# Editing a minibinder against a glycerophosphodiester phosphodiesterase

The target is a glycerophosphodiester phosphodiesterase from the TACK group, possibly just one domain of it.

Target sequence: MVFVIGHRGAKAYEPENTLRSLARALTFGVDAVEVDVRACKDGALVVIHDETVDRTTNGKGKVKDLTLNQLKRLDAGMGEKIPLLSEVLDFVKGKSMLLIEIKEKGIEDRVVKEVIDRDMLGDVVFISFYHTSIAKVKDLAPKSKTGIIFTCEPVDPADLAVKAKAEVLLPSYMTLTEHVVKKAHEKGLMVYTWVLNKPEEIIAALELGVDGFASDKPDLAVKYAKKQRTLLTW

Starting binder: MSKSTWEDVEDLLTMLDVLEKRLNENLQSKDPNPEREARLQRFIALVQKQIPIDVRRVERNDGGDDDDDDDDRDR

The two are predicted to dock like this:
């Protein structure tokens, strides 16, 4: 069964990385939602993709230069606030799996602690472009599920994940090949590709045998994932 | 229970078009992969089999013949 992930919630339809966006993705029947995590000036873990607030809010400046109080005064779209990671975890608990993208080094212990404190280690996949952060997450929480994100064309894609002690490879769709999927599966690893927003992309990834994918349009994603599931059952 | 719509048929036709293009691309490559070719052919066959099933279901719904052969044992 192919795992459908709402990218920053339902980014095509709602303000990305907000509770509103996550709620919308759940209405379409995704298997998981994905969010991006950074630390602000006073060390609070906030859910936002960019290093700055400029693109997704009515404010300006670097996330690391703004306090939580300053961030919470901003409009993140349609009256939404920039969430705390804790607020996202509390929202999705009992409702959905969560992929947490760690966007900066040095916050791994705090991110893992928020998840462990909620008894949600089994409901989360920690992912990052910083493969060393993923290795650190695994050291902090050996039972964690983790994934490595990459855009390169690795010579040995499964070895990258094994070296990071990760269970999931998250290649960009631009570098996804049958070879990546085959090598991952030979090692008992999973492949989640990103970001698929067109029927052609979704159908192609399904044909290559990915285990999951992220989409900004989770309604479209669920539709084609459901078609594949129906065809493989009577 | 939801009944099939013409949108469902259109989605399957889209899948078929994409899969046939990918099969042709594999067959025309310098190094065709026979395992992938077989997987593509199986997927295409499943989509092809489902299209007339869904067409018949949509036509029955439009004609008002609910529950007529819903348990088709030929699947």
């Amino acid at each position: 069964m192919v795992f459908v992930i709402g990218h920053r919630g339902a980014k095509a339809y709602e303000p990305e990385n907000t509770l509103r966006s996550l709620a919308r993705a759940l209405t379409f029947g995704v298997d998981a939602v994905e969010v991006d995590v950074r630390a602000c000036k006073d060390g609070a873990l906030v859910v936002i993709h960019d290093e700055t607030v400029d693109r997704t809010t009515n404010g300006k400046g670097k996330v690391k230069d703004l306090t939580l109080n300053q961030l919470k005064r901003l409009d993140a779209g349609m009256g939404e606030k920039i969430p705390l990671l804790s607020e996202v975890l509390d929202f999705v608990k009992g409702k959905s799996m969560l992929l947490i993208e760690i966007k900066e080094k040095g916050i791994e212990d705090r991110v893992v602690k928020e998840v462990i404190d909620r008894d949600m280690l089994g409901d989360v996949v920690f992912i990052s472009f910083y493969h060393t952060s993923i290795a650190k997450v695994k050291d902090l929480a050996p039972k964690s599920k983790t994934g490595i994100i990459f855009t390169c064309e690795p010579v040995d894609p499964a070895d990258l994940a094994v070296k990071a002690k990760a269970e999931v490879l998250l290649p960009s769709y631009m570098t996804l090949t049958e070879h990546v999927v085959k090598k991952a599966h030979e090692k008992g690893l999973m492949v989640y590709t990103w970001v698929l927003n067109k029927p052609e992309e979704i159908i192609a990834a399904l044909e290559l045998g990915v285990d999951g994918f992220a989409s900004d349009k989770p309604d479209l994603a669920v539709k084609y994932a459901k078609k594949q599931r129906t065809l493989l059952t009577w | 229970m939801s009944k099939s719509t013409w949108e469902d048929v259109e989605d399957l036709l889209t899948m078929l078009d994409v899969l046939e293009k990918r099969l042709n691309e594999n067959l025309q490559s310098k190094d065709p992969n026979p395992e992938r070719e077989a997987r593509l052919q199986r997927f295409i066959a499943l989509v092809q089999k489902q299209i007339p099933i869904d067409v018949r279901r949509v036509e029955r719904n439009d004609g008002g013949d609910d529950d007529d052969d819903d348990d088709d044992r030929d699947r």

Every structure here is model-generated, and the binding effects are predicted from those structures, not measured.

## 1. R36K/F43R

With R36K/F43R, predicted binding is much weaker. In the starting binder's second helix, Arg36 forms a salt bridge with target Glu207, and Phe43 rests against target Gln228. The mutant has no reliable bound pose, so neither the shorter cation nor the lost ring can be singled out.

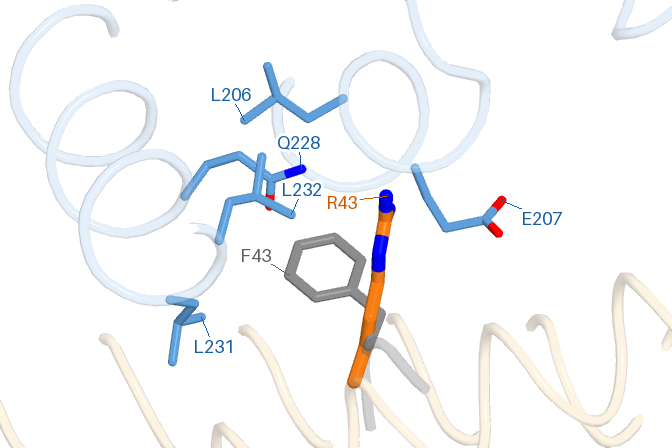
F43R near target Glu207, Gln228 and Leu231, with the old side chain gray, the new one orange and target residues blue. In every panel, a dashed line is a polar contact in that particular model; some don't hold up in repeat predictions, and the text doesn't count them.

## 2. E35Q/L46M/V47E

Computed binding drops sharply for E35Q/L46M/V47E, and the model cannot place the binder with confidence. In the incumbent, Glu35 has no consistent partner, while Leu46 sits against target Leu231 and Val47 grazes it. A carboxylate beside that greasy side chain is a plausible liability.

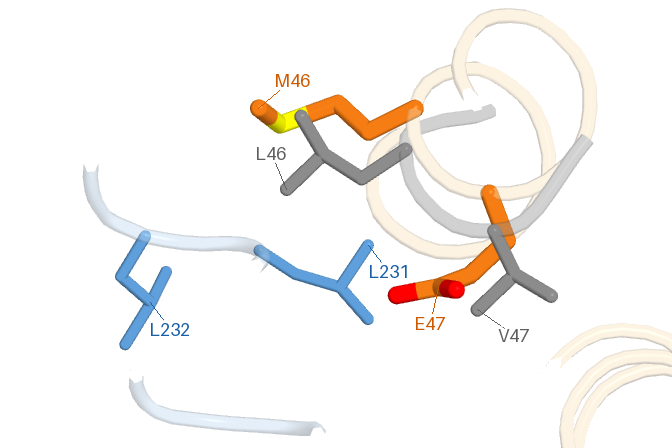
L46M and V47E, overlaid on the earlier pose, near target Leu231 and Leu232.

## 3. L12I/V47Y

L12I/V47Y is far less likely to bind, by the model. The binder's original Leu12, in helix 1, only brushes target Lys227, as Val47 does target Leu231. Isoleucine suits a helix less well and tyrosine adds bulk, but without a dependable pose either explanation is a guess.

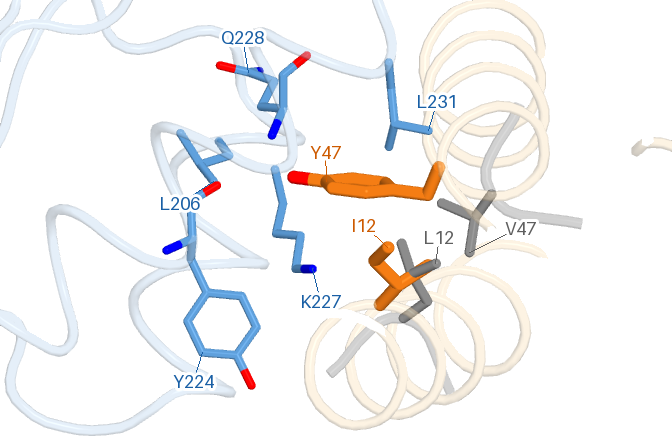
V47Y and L12I, overlaid on the earlier pose, near target Lys227, Gln228 and Leu231.

## 4. L12Y/L46A

L12Y/L46A improves predicted binding and becomes the incumbent. Binder Tyr12 lies against target Lys227, which leucine hardly reached, and the smaller Ala46 still contacts target Leu231. Binder Asp8 also settles against Lys227, and Asp11 gains a salt bridge to it. A ring along the lysine's hydrocarbon stem, with acids at its tip, is a sensible arrangement, though the two edits share the credit.

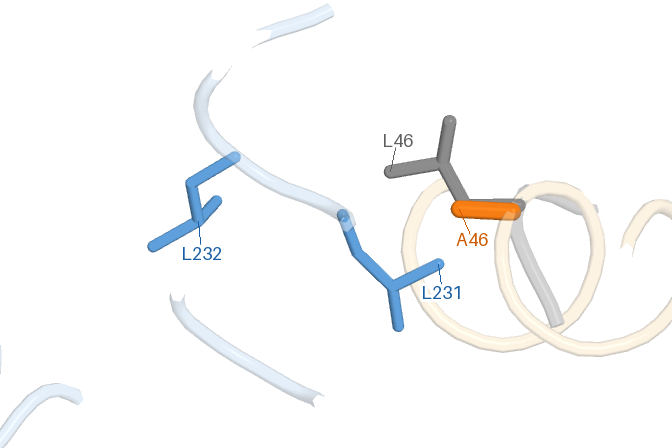
L46A beside target Leu231 and Leu232.

## 5. N33K/V47F

For N33K/V47F, predicted binding is greatly reduced and no convincing pose emerges. The incumbent's loop residue Asn33 hydrogen-bonds to target Glu178. Lysine could in principle pair with that acid, so crowding by binder Phe47 near target Leu231 is a reasonable, unproven suspect.

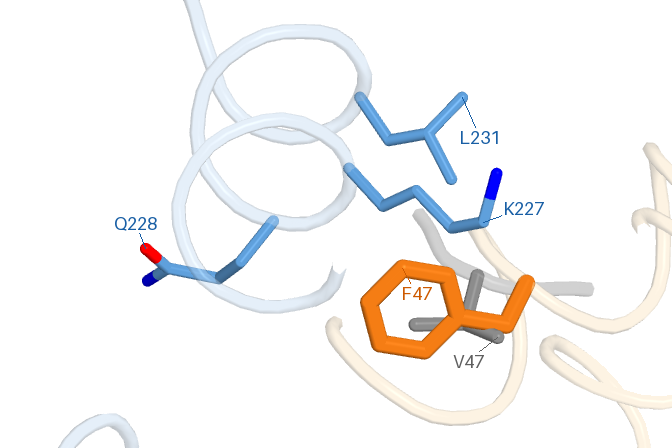
V47F near target Lys227, Gln228 and Leu231.

## 6. V18Y/R22N

Computed binding goes down with V18Y/R22N. Binder Tyr18 meets the same target residues as valine, Glu200 and Ile203. Binder Arg22 covered target Ala204 and paired with Glu207, whereas Asn22 only skims both. Binder Arg36 also stops leaning on target Glu178. Thinner packing may outweigh a new salt bridge from binder Glu35 to target Lys182, especially as Glu35 now approaches the like-charged Glu178.

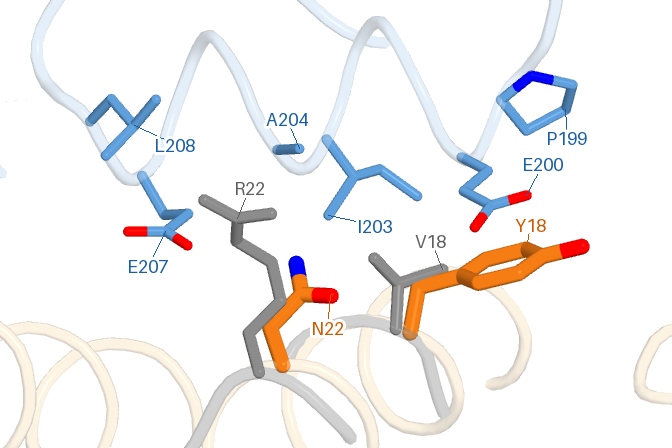
V18Y and R22N near target Glu200, Ile203, Ala204 and Glu207.

## 7. D8E/M15F/R22W

Predicted binding is far weaker for D8E/M15F/R22W, which has no trustworthy pose. All three edits enlarge contact residues in binder helix 1: Asp8 pairs with target Lys227, Met15 fits against Ile203, Tyr224 and Lys227, and Arg22 reaches Ala204 and Glu207. Rigid rings may not fit where flexible chains do.

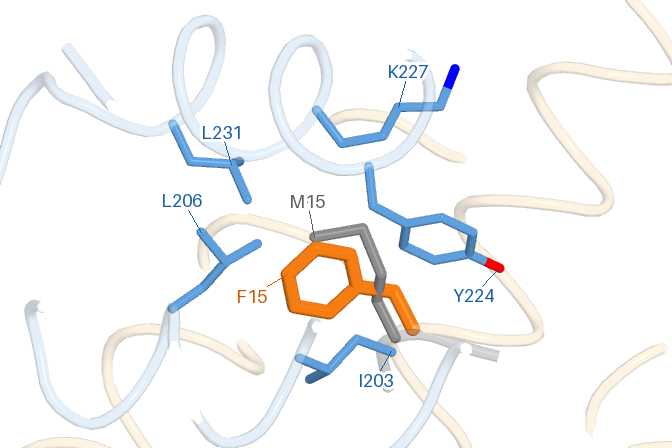
M15F among target Ile203, Tyr224 and Lys227.

## 8. R22Q/Q50P

R22Q/Q50P sends computed binding steeply down. Binder Gln22 still contacts target Ala204 and Glu207, without the salt bridge. Binder Pro50 gives up glutamine's contact with target Leu231, and the pose shifts. Proline lacks a backbone NH and may distort helix 2. New contacts, such as binder Phe43 with target Leu232, do not compensate.

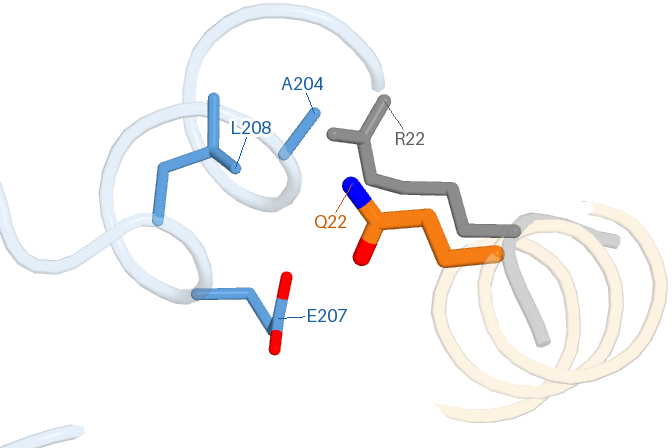
R22Q near target Ala204, Glu207 and Leu208.

## 9. Y12Q/V18F

By the model, Y12Q/V18F is much less likely to bind. It removes the binder's ring from target Lys227 and adds one where the compact Val18 meets target Glu200 and Ile203. Either could hurt, and the pose is too uncertain to tell.

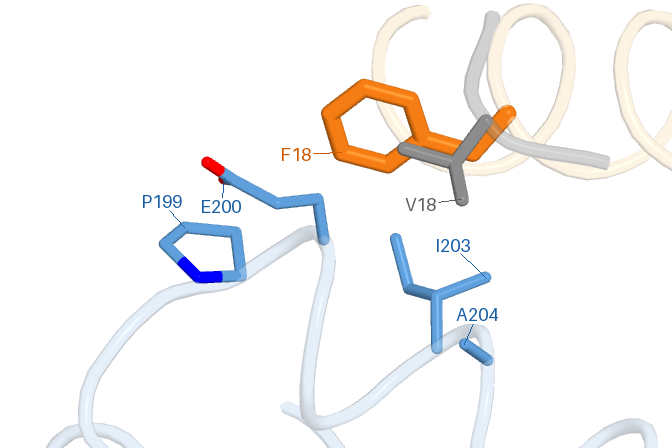
V18F near target Pro199, Glu200 and Ile203.

## 10. L19Y/Q41R/Q50V

Predicted binding is stronger with L19Y/Q41R/Q50V, and all three edits carry forward. Binder Tyr19 keeps leucine's contacts with target Ile203 and Glu207 and extends to Leu231, bridging two target helices. Binder Asp11 gains a hydrogen bond to target Tyr224, Thr14 reaches Ile203, and Met15 reaches Gln228.

Binder position 41 has no regular partner before or after, and Val50 only grazes target Leu231 and Trp234, where glutamine sat against Leu231. Tyr19 therefore looks like the main contributor, although it is not tested alone.

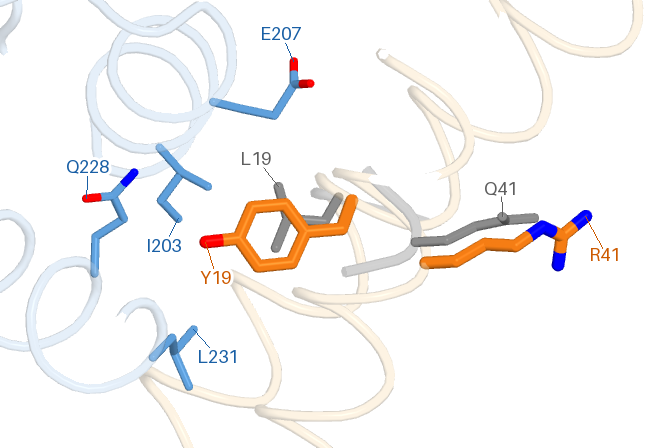
L19Y and Q41R, with target Ile203, Glu207, Gln228 and Leu231.

## 11. V47G/R73Y

V47G/R73Y leaves predicted binding essentially unchanged, so the incumbent stays. Binder Val47 by now rests on target Leu231. Glycine keeps only a faint contact, but binder Met15 picks up that leucine, perhaps compensating. Position 73, in the binder's tail, has no lasting contact either way.

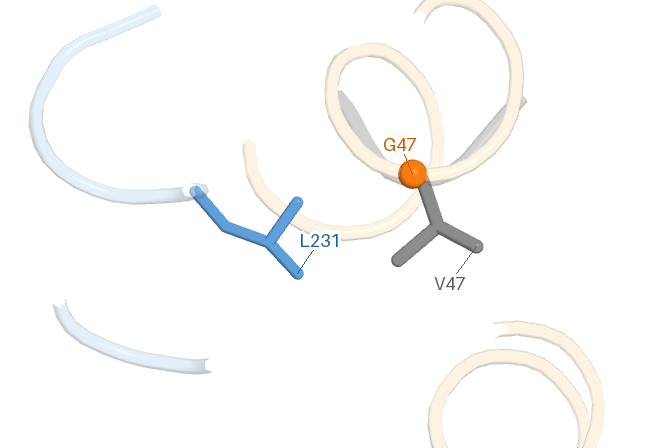
V47G beside target Leu231.

## 12. D11E/V47I

D11E/V47I reduces predicted binding. Binder Glu11 keeps the salt bridges to target Lys223 and Lys227 but loses aspartate's hydrogen bond to Tyr224. Ile47 still meets target Leu231. Binder Asp8, Met15 and Ala46 each lose some packing, although Tyr19 gains a hydrogen bond to target Gln228. An extra carbon at each edited site may be enough to loosen the fit.

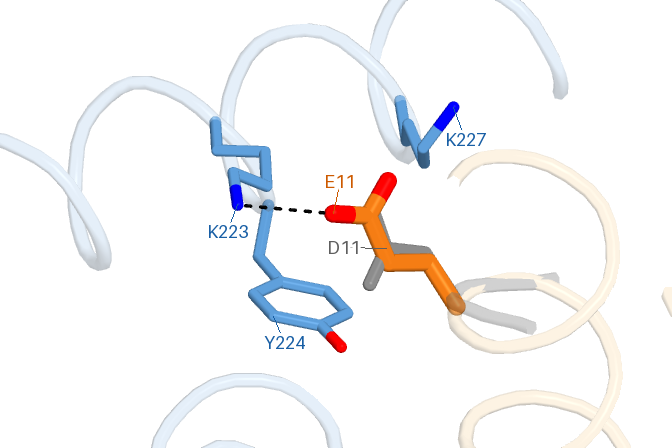
D11E among target Lys223, Tyr224 and Lys227.

## 13. Y12E/Y19W/R36M

Computed binding falls heavily with Y12E/Y19W/R36M, and no clear pose is found. The binder loses Tyr12's ring against target Lys227 and Leu231, takes a bigger ring at 19 near target Ile203, and gives up Arg36's charge opposite target Glu207. Any of these could be responsible.

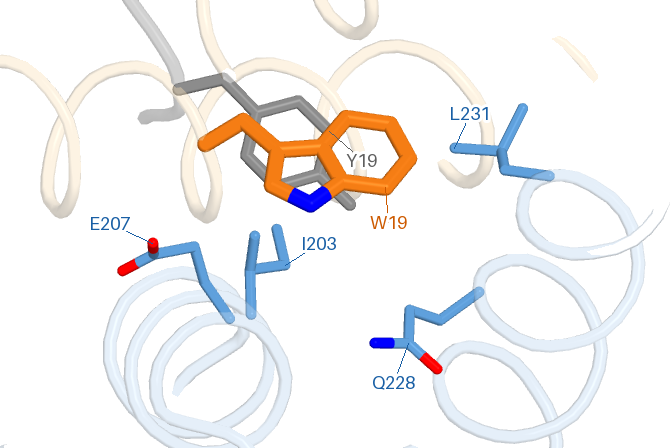
Y19W, overlaid on the earlier pose, near target Ile203, Glu207 and Leu231.

## 14. M15Q/R22Y

With M15Q/R22Y, predicted binding is weaker. Binder Gln15 retains target Ile203 and Tyr224 but loses methionine's contacts with Lys227 and Gln228. Binder Tyr22 covers target Ala204 without the salt bridge to Glu207, and Val18 slips off Ala204. A polar amide probably suits the largely hydrophobic surroundings of position 15 poorly.

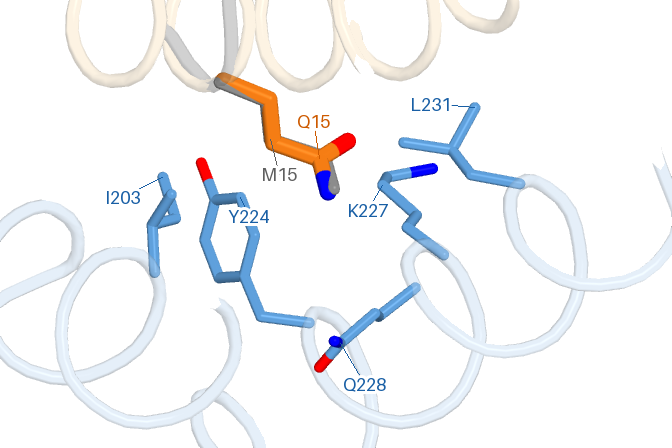
M15Q among target Ile203, Tyr224, Lys227 and Gln228.

## 15. L40R/V50A

L40R/V50A makes binding far less likely, by the model. Binder Arg40 keeps leucine's contact with target Glu207 and even adds a salt bridge. However, binder Ala50 no longer reaches target Trp234, and Thr14, Val18 and Tyr19 lose target Ile203, Ala204 and Leu231, respectively. Glu207 already has arginine partners, so another may add little while disturbing the packing.

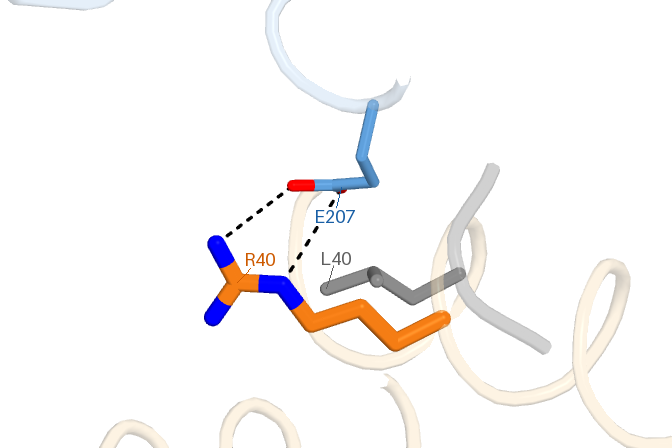
L40R beside target Glu207.

## 16. R22L/N33S

Computed binding goes up with R22L/N33S, the new incumbent. Binder Leu22 stays on target Ala204 and drops the salt bridge to Glu207, while Ser33 preserves the hydrogen bond to target Glu178. Binder Arg36 now lies against target Glu207 and Leu208, although Thr14 and Val18 lose some contact.

The bridge from position 22 is thus dispensable here. Leucine may suit alanine's small nonpolar surface better than the polar or aromatic residues tried earlier, but Ser33 could also contribute.

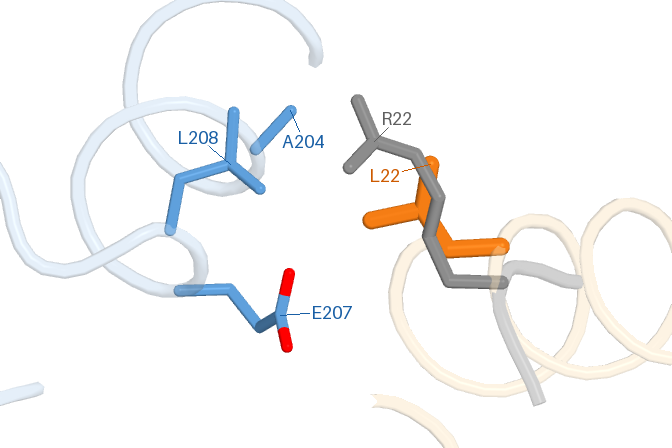
R22L near target Ala204, Glu207 and Leu208.

## 17. F43K/V47A

Predicted binding is reduced by F43K/V47A. Binder Phe43 spans target Glu207, Gln228, Leu231 and Leu232, whereas lysine keeps only Glu207. Ala47 still contacts Leu231. Since mutant 11 tolerates glycine at 47, the missing ring is the likelier cause.

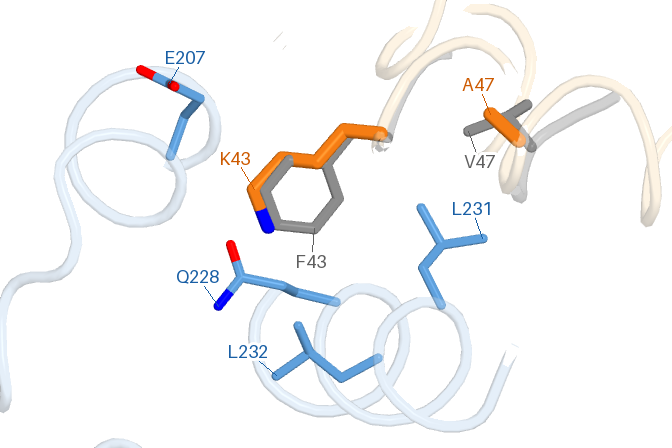
F43K and V47A near target Glu207, Gln228, Leu231 and Leu232.

## What this target wants

The best design is mutant 16, carrying L12Y/L19Y/R22L/N33S/Q41R/L46A/Q50V. Its predicted binding is far stronger than the starting binder's, and its interface is modelled with confidence.

Final sequence: MSKSTWEDVEDYLTMLDVYEKLLNENLQSKDPSPEREARLRRFIAAVQKVIPIDVRRVERNDGGDDDDDDDDRDR

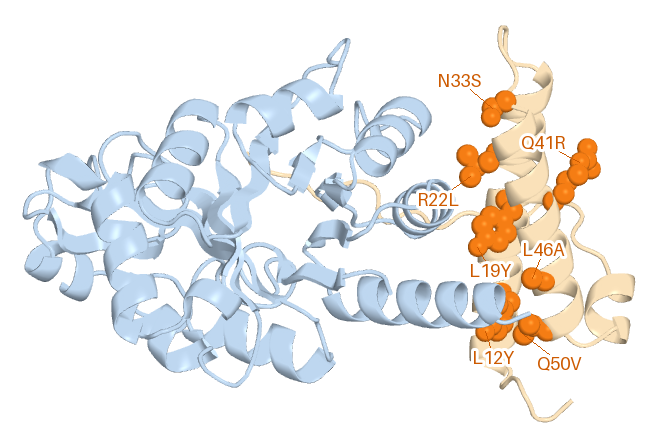
The final complex, with the target pale blue, the binder pale orange and side chains that differ from the start as orange spheres.

Every mutant combines edits, so single-position preferences are inferences.

In the centre, the predictions favor hydrophobic and aromatic side chains: binder Tyr12 on target Lys227 and Leu231, Met15 against Ile203 and Tyr224, Tyr19 spanning Ile203 and Leu231, and Phe43 over Leu231 and Leu232. Around these they favor aliphatic binder residues: Val18 at target Ile203, Leu22 at Ala204, Leu40 at Glu207, and small ones at 46, 47 and 50 along Leu231 and Trp234.

On the flanks, they favor complementary charge. Binder Asp8 and Asp11 face the target's Lys223/Lys227 patch, and Arg36 and Arg39 face its Glu178/Glu207 patch, with Ser33 hydrogen-bonding to Glu178. Binder Lys21 and Glu35 pair with target Glu200 and Lys182.

The predictions argue against rings at binder positions 18, 22 and 47, a larger or charged residue at 47, proline in helix 2, and trading the packing at 12, 15, 40 or 43 for polar or charged groups, even when that adds a salt bridge.